Q: How does a binder grip a site made largely of glycines and compact nonpolar side chains, with positively charged lysines alongside?

A: That is the problem posed by this site on carbon monoxide dehydrogenase from Alkalicoccus. Every structure and binding outcome discussed here is a computational prediction, not a measurement.

Q: The target sequence is: MIHGNGKITLPGRRAAIMDQLQDPDVLKESMMGCRKLTELEKNKYQAELEIGVPGVKGVYEAVLTIEEGEYPKRCQMLVQGEGKPGSVEAAGEIKLTSRKNGETLLHYSYTASVQGTVASLGKPVLNGAAKVIINDFFKKAKKEIVKDQKENSS

The starting minibinder is: NEEKEEDEEDIMEALRDFYEDVKELREAIEKGEISKEEAKKKIKELLRNLKALFEMAIYRGVFNPRMKRFIIFIFRLLLKLKKQVQ

This is the structural model for those sequences.
Amino acid sequence: MIHGNGKITLPGRRAAIMDQLQDPDVLKESMMGCRKLTELEKNKYQAELEIGVPGVKGVYEAVLTIEEGEYPKRCQMLVQGEGKPGSVEAAGEIKLTSRKNGETLLHYSYTASVQGTVASLGKPVLNGAAKVIINDFFKKAKKEIVKDQKENSS
Amino acid sequence: NEEKEEDEEDIMEALRDFYEDVKELREAIEKGEISKEEAKKKIKELLRNLKALFEMAIYRGVFNPRMKRFIIFIFRLLLKLKKQVQ
Repeated sequence: MIHGNGKITLPGRRAAIMDQLQDPDVLKESMMGCRKLTELEKNKYQAELEIGVPGVKGVYEAVLTIEEGEYPKRCQMLVQGEGKPGSVEAAGEIKLTSRKNGETLLHYSYTASVQGTVASLGKPVLNGAAKVIINDFFKKAKKEIVKDQKENSS
Repeated sequence: NEEKEEDEEDIMEALRDFYEDVKELREAIEKGEISKEEAKKKIKELLRNLKALFEMAIYRGVFNPRMKRFIIFIFRLLLKLKKQVQ
């Protein structure tokens, strides 16, 4: 079982951050290699992802389900992905905490299981790949959030 | 910088965890707890995994001399084990 956790500081209040992280435009720009994001129903998306991370490189079709927890403090996400290198089932959670300076501290945690060719990789490689993918997502999400705030402050 | 420092530490942590797996295989071989055929298979898998970690470092732009020396050290250890089980 792949697992990890981390934290990142984001500019803005928890409610704004929670809404931005669930915004389909932010999601599309933040997911690694996202070529297409289609809403299947409320809080459920289908994505085409071109993942470039060595070891797990490939094109994946993914179904992303956002499950709201205690707004604006928590949110859960489920990912079911499939491609030629294999399949992945992942579950993640984010927790948002207010900071004194008006920023938000985001704690995330995730678990994932893989099948197929990629499952033959060792746990250190799979965990490393997951961290690269997750770090890339939050790096891009932070940029999108900052961009939205500049557009709204003019 | 901060983002690259996080990626570098994540890949170094993966390399350290990977090195522990290699040491476990070495101990199993030394204690006779694994057949030669099983050891050959695991070494091949570990070499493929090491290549993937090296390529991840290149992909993220965090490959450096310290990481290079550690990867070469692990690679040489795997080659030594491969020779021992032939």

How do they meet?

A: The binder's first helix runs past target Pro124, Lys131, Asn135 and Lys139. Its second covers the target's Gly52–Pro54 loop and helical Val125, Gly128, Ala129 and Val132. This design begins as the current lead, and each trial swaps binder residues in whichever design holds that place.

Q: What does p.Ala52Gly + p.Glu55Leu do in the second helix?

A: It ranks far worse. Ala52 grazes target Pro54, Gly55 and Val125, and Glu55 rests on Pro54, but the variant has no reliable placement. Glycine may loosen the helix, though the loss of glutamate could also matter.

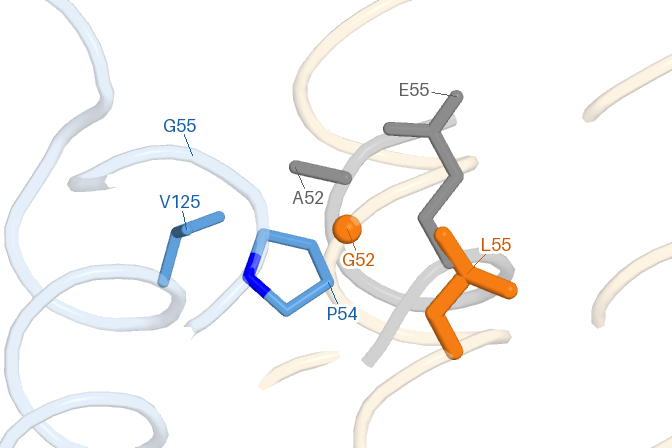
The p.Ala52Gly + p.Glu55Leu swaps, with old side chains gray, new ones orange, and target Pro54, Gly55 and Val125 blue. In every panel, a dashed line is a polar contact in that particular model; the text follows the consensus of the predictions, so the two can differ.

Q: And p.Phe18Trp + p.Arg48Tyr, one on each helix?

A: Binding is predicted to be much weaker. In the lead, Phe18 lies against target Pro124 and Arg48 hydrogen-bonds to target Ser120. The variant cannot be positioned confidently, so crowding by the new rings is only a guess.

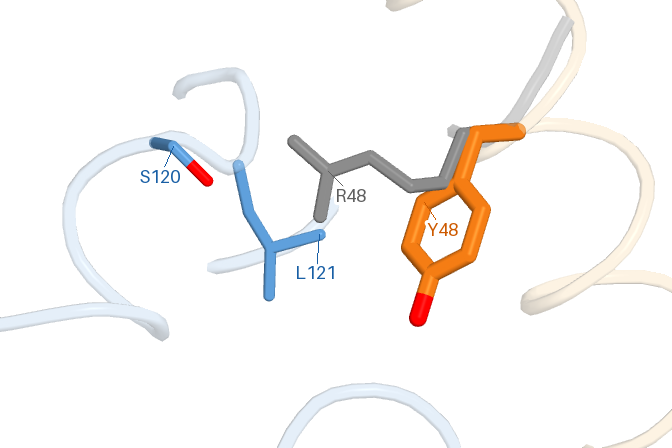
The p.Arg48Tyr swap, overlaid on the lead's pose beside target Ser120 and Leu121.

Q: How does p.Glu13Tyr + p.Met56Tyr fare?

A: By the model, it is far less likely to bind. Glu13 normally forms a salt bridge with target Lys131, while Met56 nestles among target Val53, Val125, Gly128 and Ala129. No convincing complex emerges, perhaps because tyrosine offers neither glutamate's charge nor methionine's flexibility.

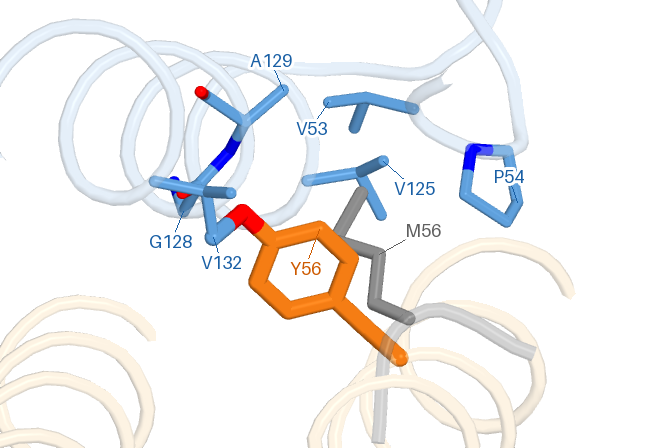
The p.Met56Tyr swap among target Val53, Val125, Gly128 and Ala129.

Q: What about p.Leu53Tyr + p.Glu55Asp?

A: This trial ranks far worse. Leu53 covers target Val125 and Glu55 meets target Pro54, but the new contacts are uncertain. Enlarging one side chain and shortening the other may spoil the second helix's fit.

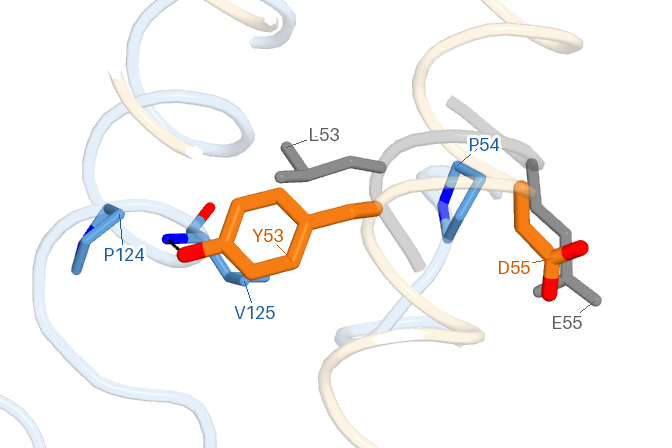
The p.Leu53Tyr + p.Glu55Asp swaps near target Pro54, Pro124 and Val125.

Q: What follows from p.Phe18Leu + p.Tyr19Lys in the first helix?

A: Predicted binding weakens greatly. Leu18 loses the ring's contact with target Pro124, and position 19 has no steady partner in either form. Binder Asp17 also leaves Pro124, and Asp7 loses its hydrogen bond to target Asn135. New second-helix contacts with target Gly122 and Val125 apparently cannot compensate.

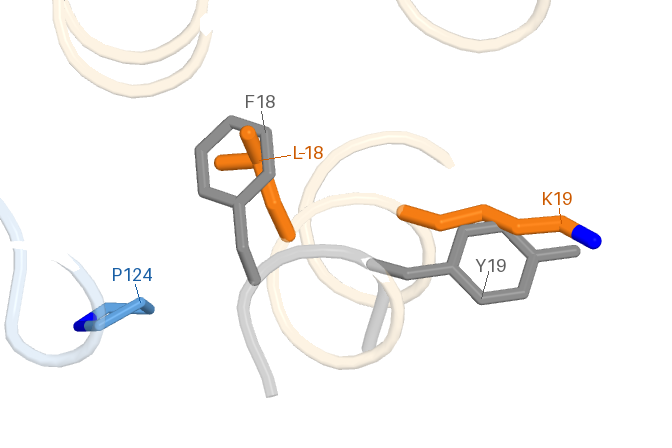
The p.Phe18Leu + p.Tyr19Lys swaps with target Pro124.

Q: And p.Glu13Trp + p.Glu55Leu?

A: That ranks far below the lead. Two acids that meet target Lys131 and Pro54 become hydrophobic, ruling out the salt bridge, and the binder finds no dependable position. Added nonpolar surface does not seem sufficient here.

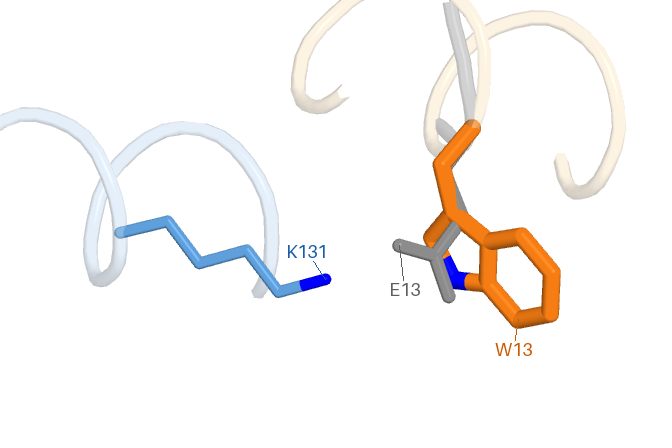
The p.Glu13Trp swap, superimposed on the lead's pose by target Lys131.

Q: What happens with p.Arg60Gln + p.Asn64Thr?

A: It ranks far better and becomes the current lead. Arg60, on the second helix, touches target Val132 but puts positive charge near target Lys139. Neutral Gln60 keeps the contact and plausibly relieves repulsion. Binder Asp7 takes over Glu3's salt bridge to Lys139, giving up its bond to target Asn135. Loop position 64 makes no lasting contact before or after, but its contribution cannot be separated out.

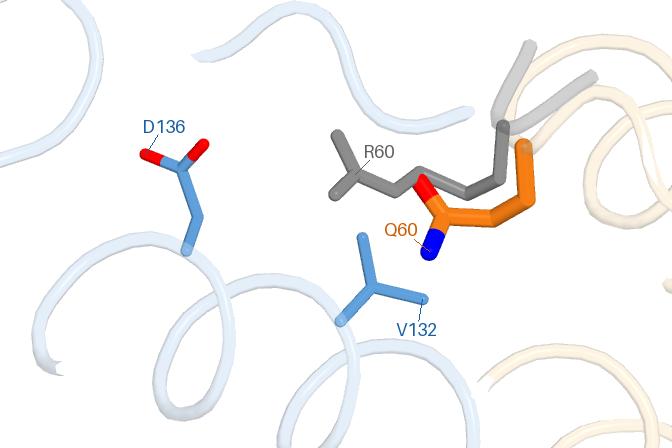
The p.Arg60Gln swap beside target Val132 and Asp136.

Q: With those swaps carried forward, what does p.Asp10Asn + p.Tyr59Gln do?

A: It is predicted to bind more weakly. Tyr59 spreads across target Gly52, Val53, Pro54 and Val132, whereas Gln59 only hydrogen-bonds to the Gly52 backbone, possibly a poor exchange. Asn10 stays against target Lys131 but loses the bond to target Asn135, which binder Asp7 picks up.

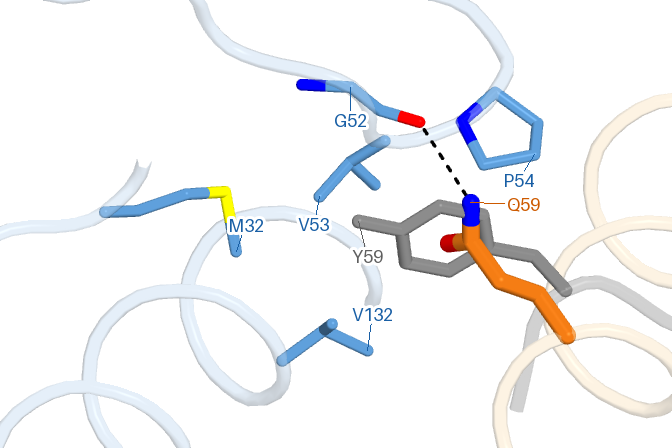
The p.Tyr59Gln swap with target Met32, Gly52, Val53, Pro54 and Val132.

Q: How about p.Glu55Asp + p.Gln60Pro?

A: It ranks far worse. Asp55 still meets target Pro54, but Pro60 leaves target Val132 and only brushes Asn135. The binder shifts, with its Asp7 moving from target Lys139 to Lys131. Proline lacks a backbone hydrogen-bond donor and may distort the helix.

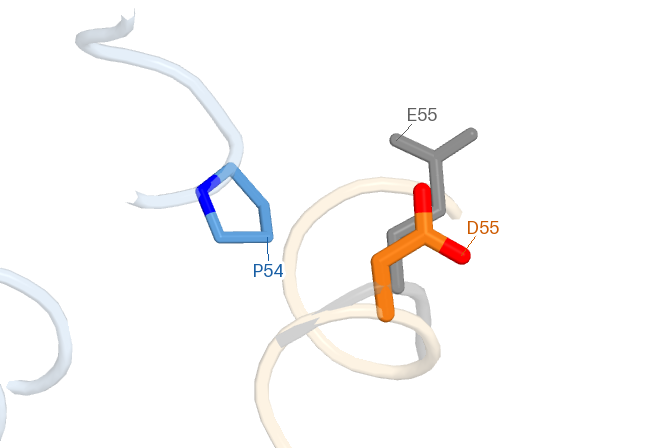
The p.Glu55Asp swap against target Pro54.

Q: And p.Leu53Val + p.Tyr59Phe?

A: The model makes binding far less likely. The original residues cover target Val125 and the Gly52–Pro54 loop; the variant has no trustworthy placement. Valine is shorter and less suited to helices, and phenylalanine lacks the hydroxyl, but the contacts do not reveal which matters.

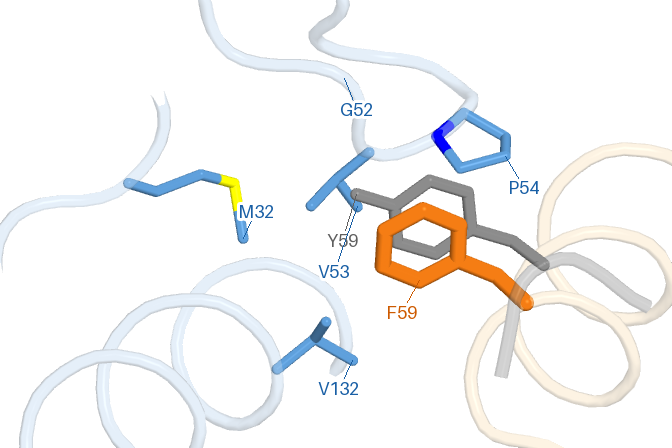
The p.Tyr59Phe swap by the target's Gly52–Pro54 loop, Met32 and Val132.

Q: Where does p.Phe18Val + p.Tyr59Lys rank?

A: Far below the current lead. The rings that meet target Pro124 and the Gly52–Pro54 loop both disappear, and no clear binding arrangement remains. A small branched residue and a flexible cation probably cannot reproduce those broad faces.

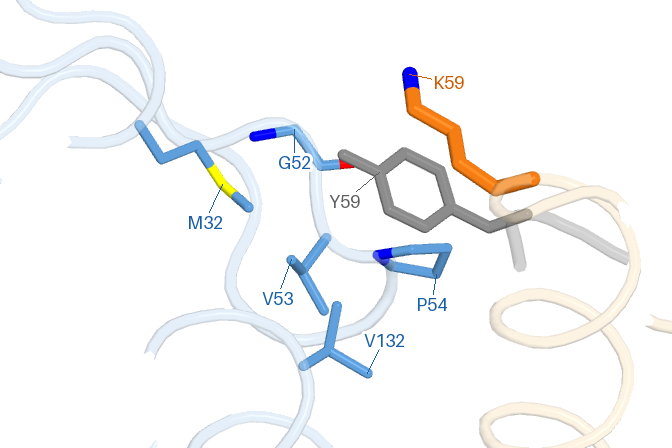
The p.Tyr59Lys swap near target Gly52, Val53, Pro54 and Val132.

Q: What comes of p.Glu3Asp + p.Ala52Lys?

A: The ranking is essentially unchanged, and the lead stays. Asp3 touches target Lys139 as Glu3 does. Lys52 reaches target Gly55 in place of alanine's glancing contacts with Pro54 and Val125, suggesting room for a longer side chain.

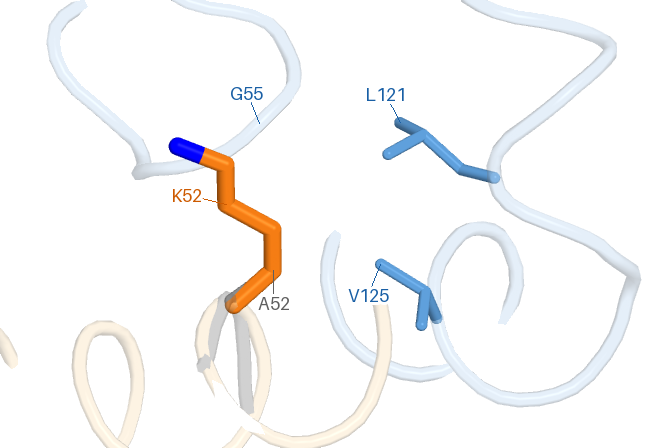
The p.Ala52Lys swap with target Gly55, Leu121 and Val125.

Q: And p.Asp21Ile + p.Met56Thr?

A: Weaker binding is predicted. Ile21, on the first helix, makes fuller contact with target Pro124 than aspartate does. Thr56, however, merely skims target Pro54 and Val132, and seems too short to fill methionine's place around target Gly128 and Ala129.

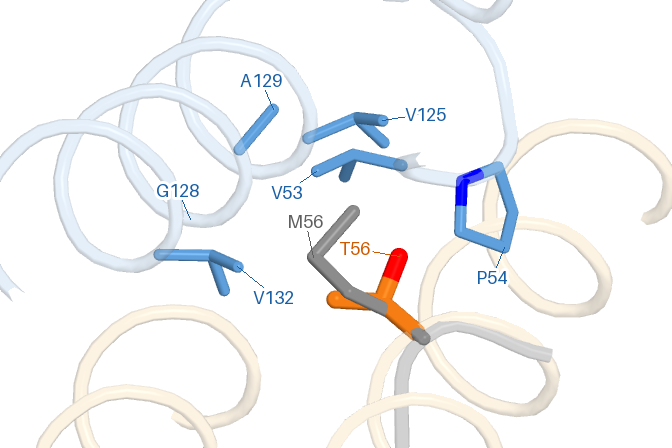
The p.Met56Thr swap amid target Pro54, Val125, Gly128, Ala129 and Val132.

Q: What does p.Asp7Lys + p.Lys40Arg change?

A: It ranks about level, so neither swap is kept. Lys7 replaces a salt bridge to target Lys139 with a like charge, but binder Glu3 resumes that bridge, which may cushion the loss. Position 40, on the second helix, has no steady target partner either way.

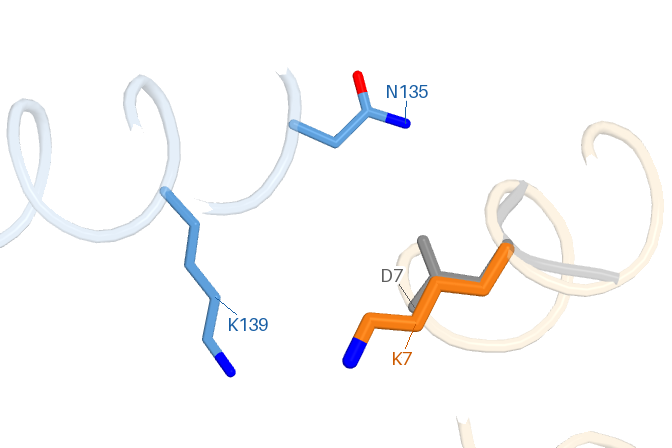
The p.Asp7Lys swap beside target Asn135 and Lys139.

Q: How does p.Leu53Ala + p.Met56Leu compare?

A: It is predicted to bind far more weakly. Ala53 hardly reaches target Val125, and Leu56 keeps target Val125 and Gly128 but loses Val53 and Ala129. The first helix also releases target Lys139. Contacts appear elsewhere, yet they seem unable to replace the central nonpolar packing.

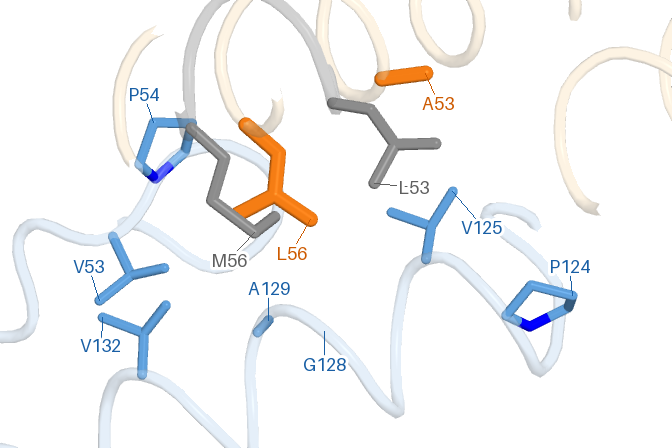
The p.Leu53Ala + p.Met56Leu swaps facing target Val53, Val125, Gly128 and Ala129.

Q: What about p.Ala14Ser + p.Phe18Arg?

A: This pair ranks far worse. Ala14 lightly touches target Pro124 and Gly128, and Phe18 leans on that proline. The variant's placement is unresolved; polar groups may be poorly suited to this nonpolar patch.

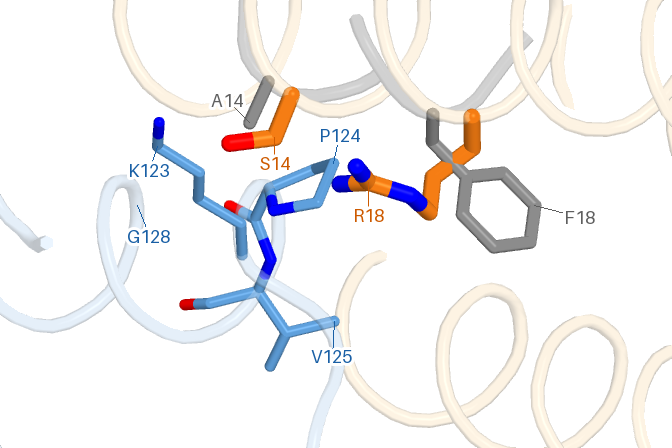
The p.Ala14Ser + p.Phe18Arg swaps, overlaid on the lead's pose near target Lys123, Pro124, Val125 and Gly128.

Q: And p.Tyr59Leu + p.Gln60His?

A: Binding becomes much less likely, by the model. Both original residues touch target Val132, and tyrosine also spans the target loop. No reliable new contacts can be assigned, though the result fits the other setbacks involving Tyr59.

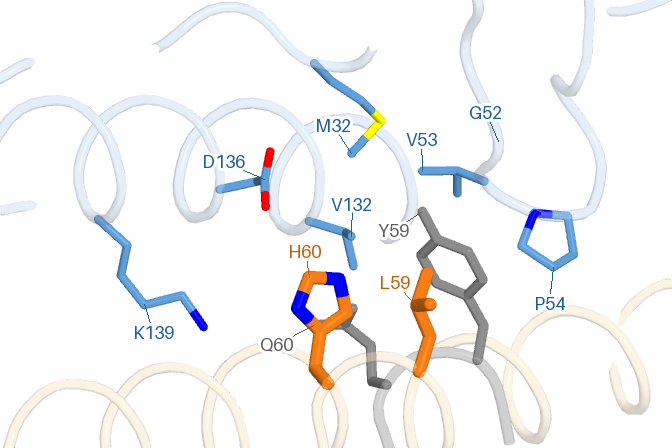
The p.Tyr59Leu + p.Gln60His swaps with the target's Gly52–Pro54 loop, Val132, Asp136 and Lys139.

Q: What is the outcome for p.Ala14Met + p.Glu55Trp?

A: It ranks far worse. Both swaps add bulk, at alanine's light contact with target Pro124 and Gly128 and at glutamate's contact with target Pro54. Crowding is plausible, but the modelled complex is too uncertain to show it.

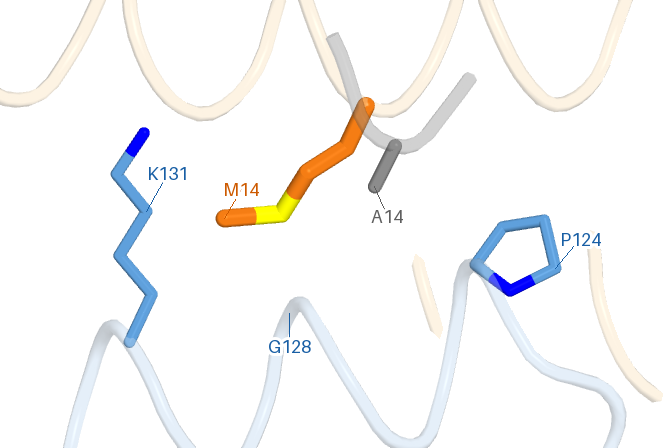
The p.Ala14Met swap near target Pro124, Gly128 and Lys131.

Q: And p.Asp10Asn + p.Asn49Asp?

A: It is predicted to bind more tightly and becomes the current lead. Asp49, on the second helix, keeps asparagine's contact with target Val125 and adds a hydrogen bond to the target's Gly122 backbone, a natural role for a carboxylate. Binder Arg48 gains contact with target Leu121 and a bond to the Ser120 backbone, while binder Ala52 settles onto Val125. Asn10 retains target Lys131 but loses Asn135. The gains cluster around position 49, although neither swap is tested alone.

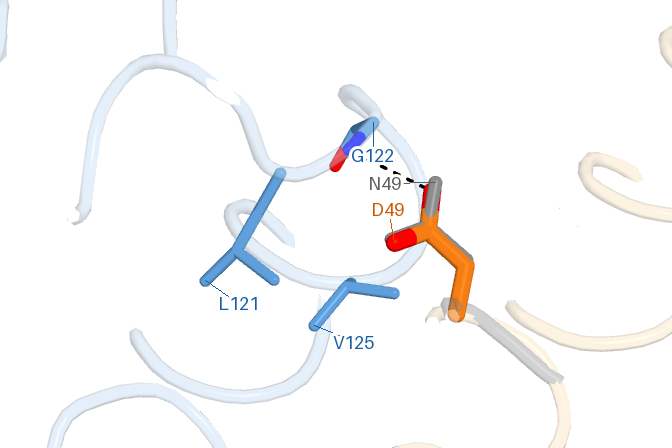
The p.Asn49Asp swap beside target Leu121, Gly122 and Val125.

Q: Which design is best overall?

A: The one carrying p.Asp10Asn + p.Asn49Asp + p.Arg60Gln + p.Asn64Thr, which ranks far better than the start and has a confidently predicted interface.

Its sequence is: NEEKEEDEENIMEALRDFYEDVKELREAIEKGEISKEEAKKKIKELLRDLKALFEMAIYQGVFTPRMKRFIIFIFRLLLKLKKQVQ

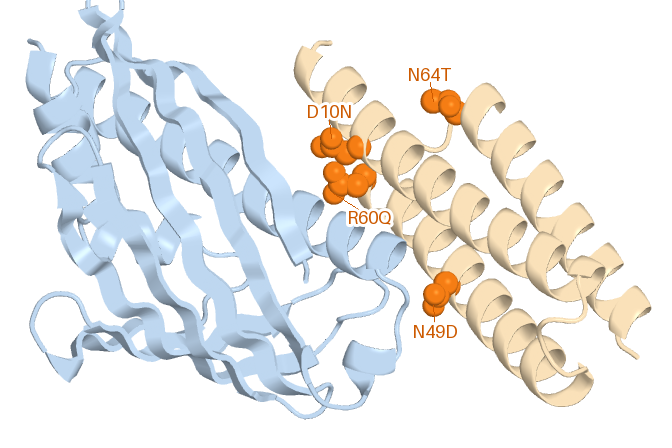
The final complex, with the target pale blue, the binder pale orange and side chains that differ from the start as orange spheres.

Q: What does this target want from a binder?

A: The predictions favor a closely fitted nonpolar center: aromatic Phe18 on target Pro124, Leu53 on target Val125, flexible Met56 over target Gly128 and Ala129, and Tyr59 across the target's Gly52–Pro54 loop, with Glu55 alongside. Every trial altering one of these binder residues ranks worse, though paired swaps blur individual blame.

Around that center, they favor Arg48 and Asp49 bonding to the target backbone at Ser120 and Gly122, first-helix acids facing target Lys131 and Lys139, and neutral glutamine at binder position 60. They argue against arginine there, against glycine or proline in the second helix's contact stretch, and against shrinking, enlarging or charging the central nonpolar side chains.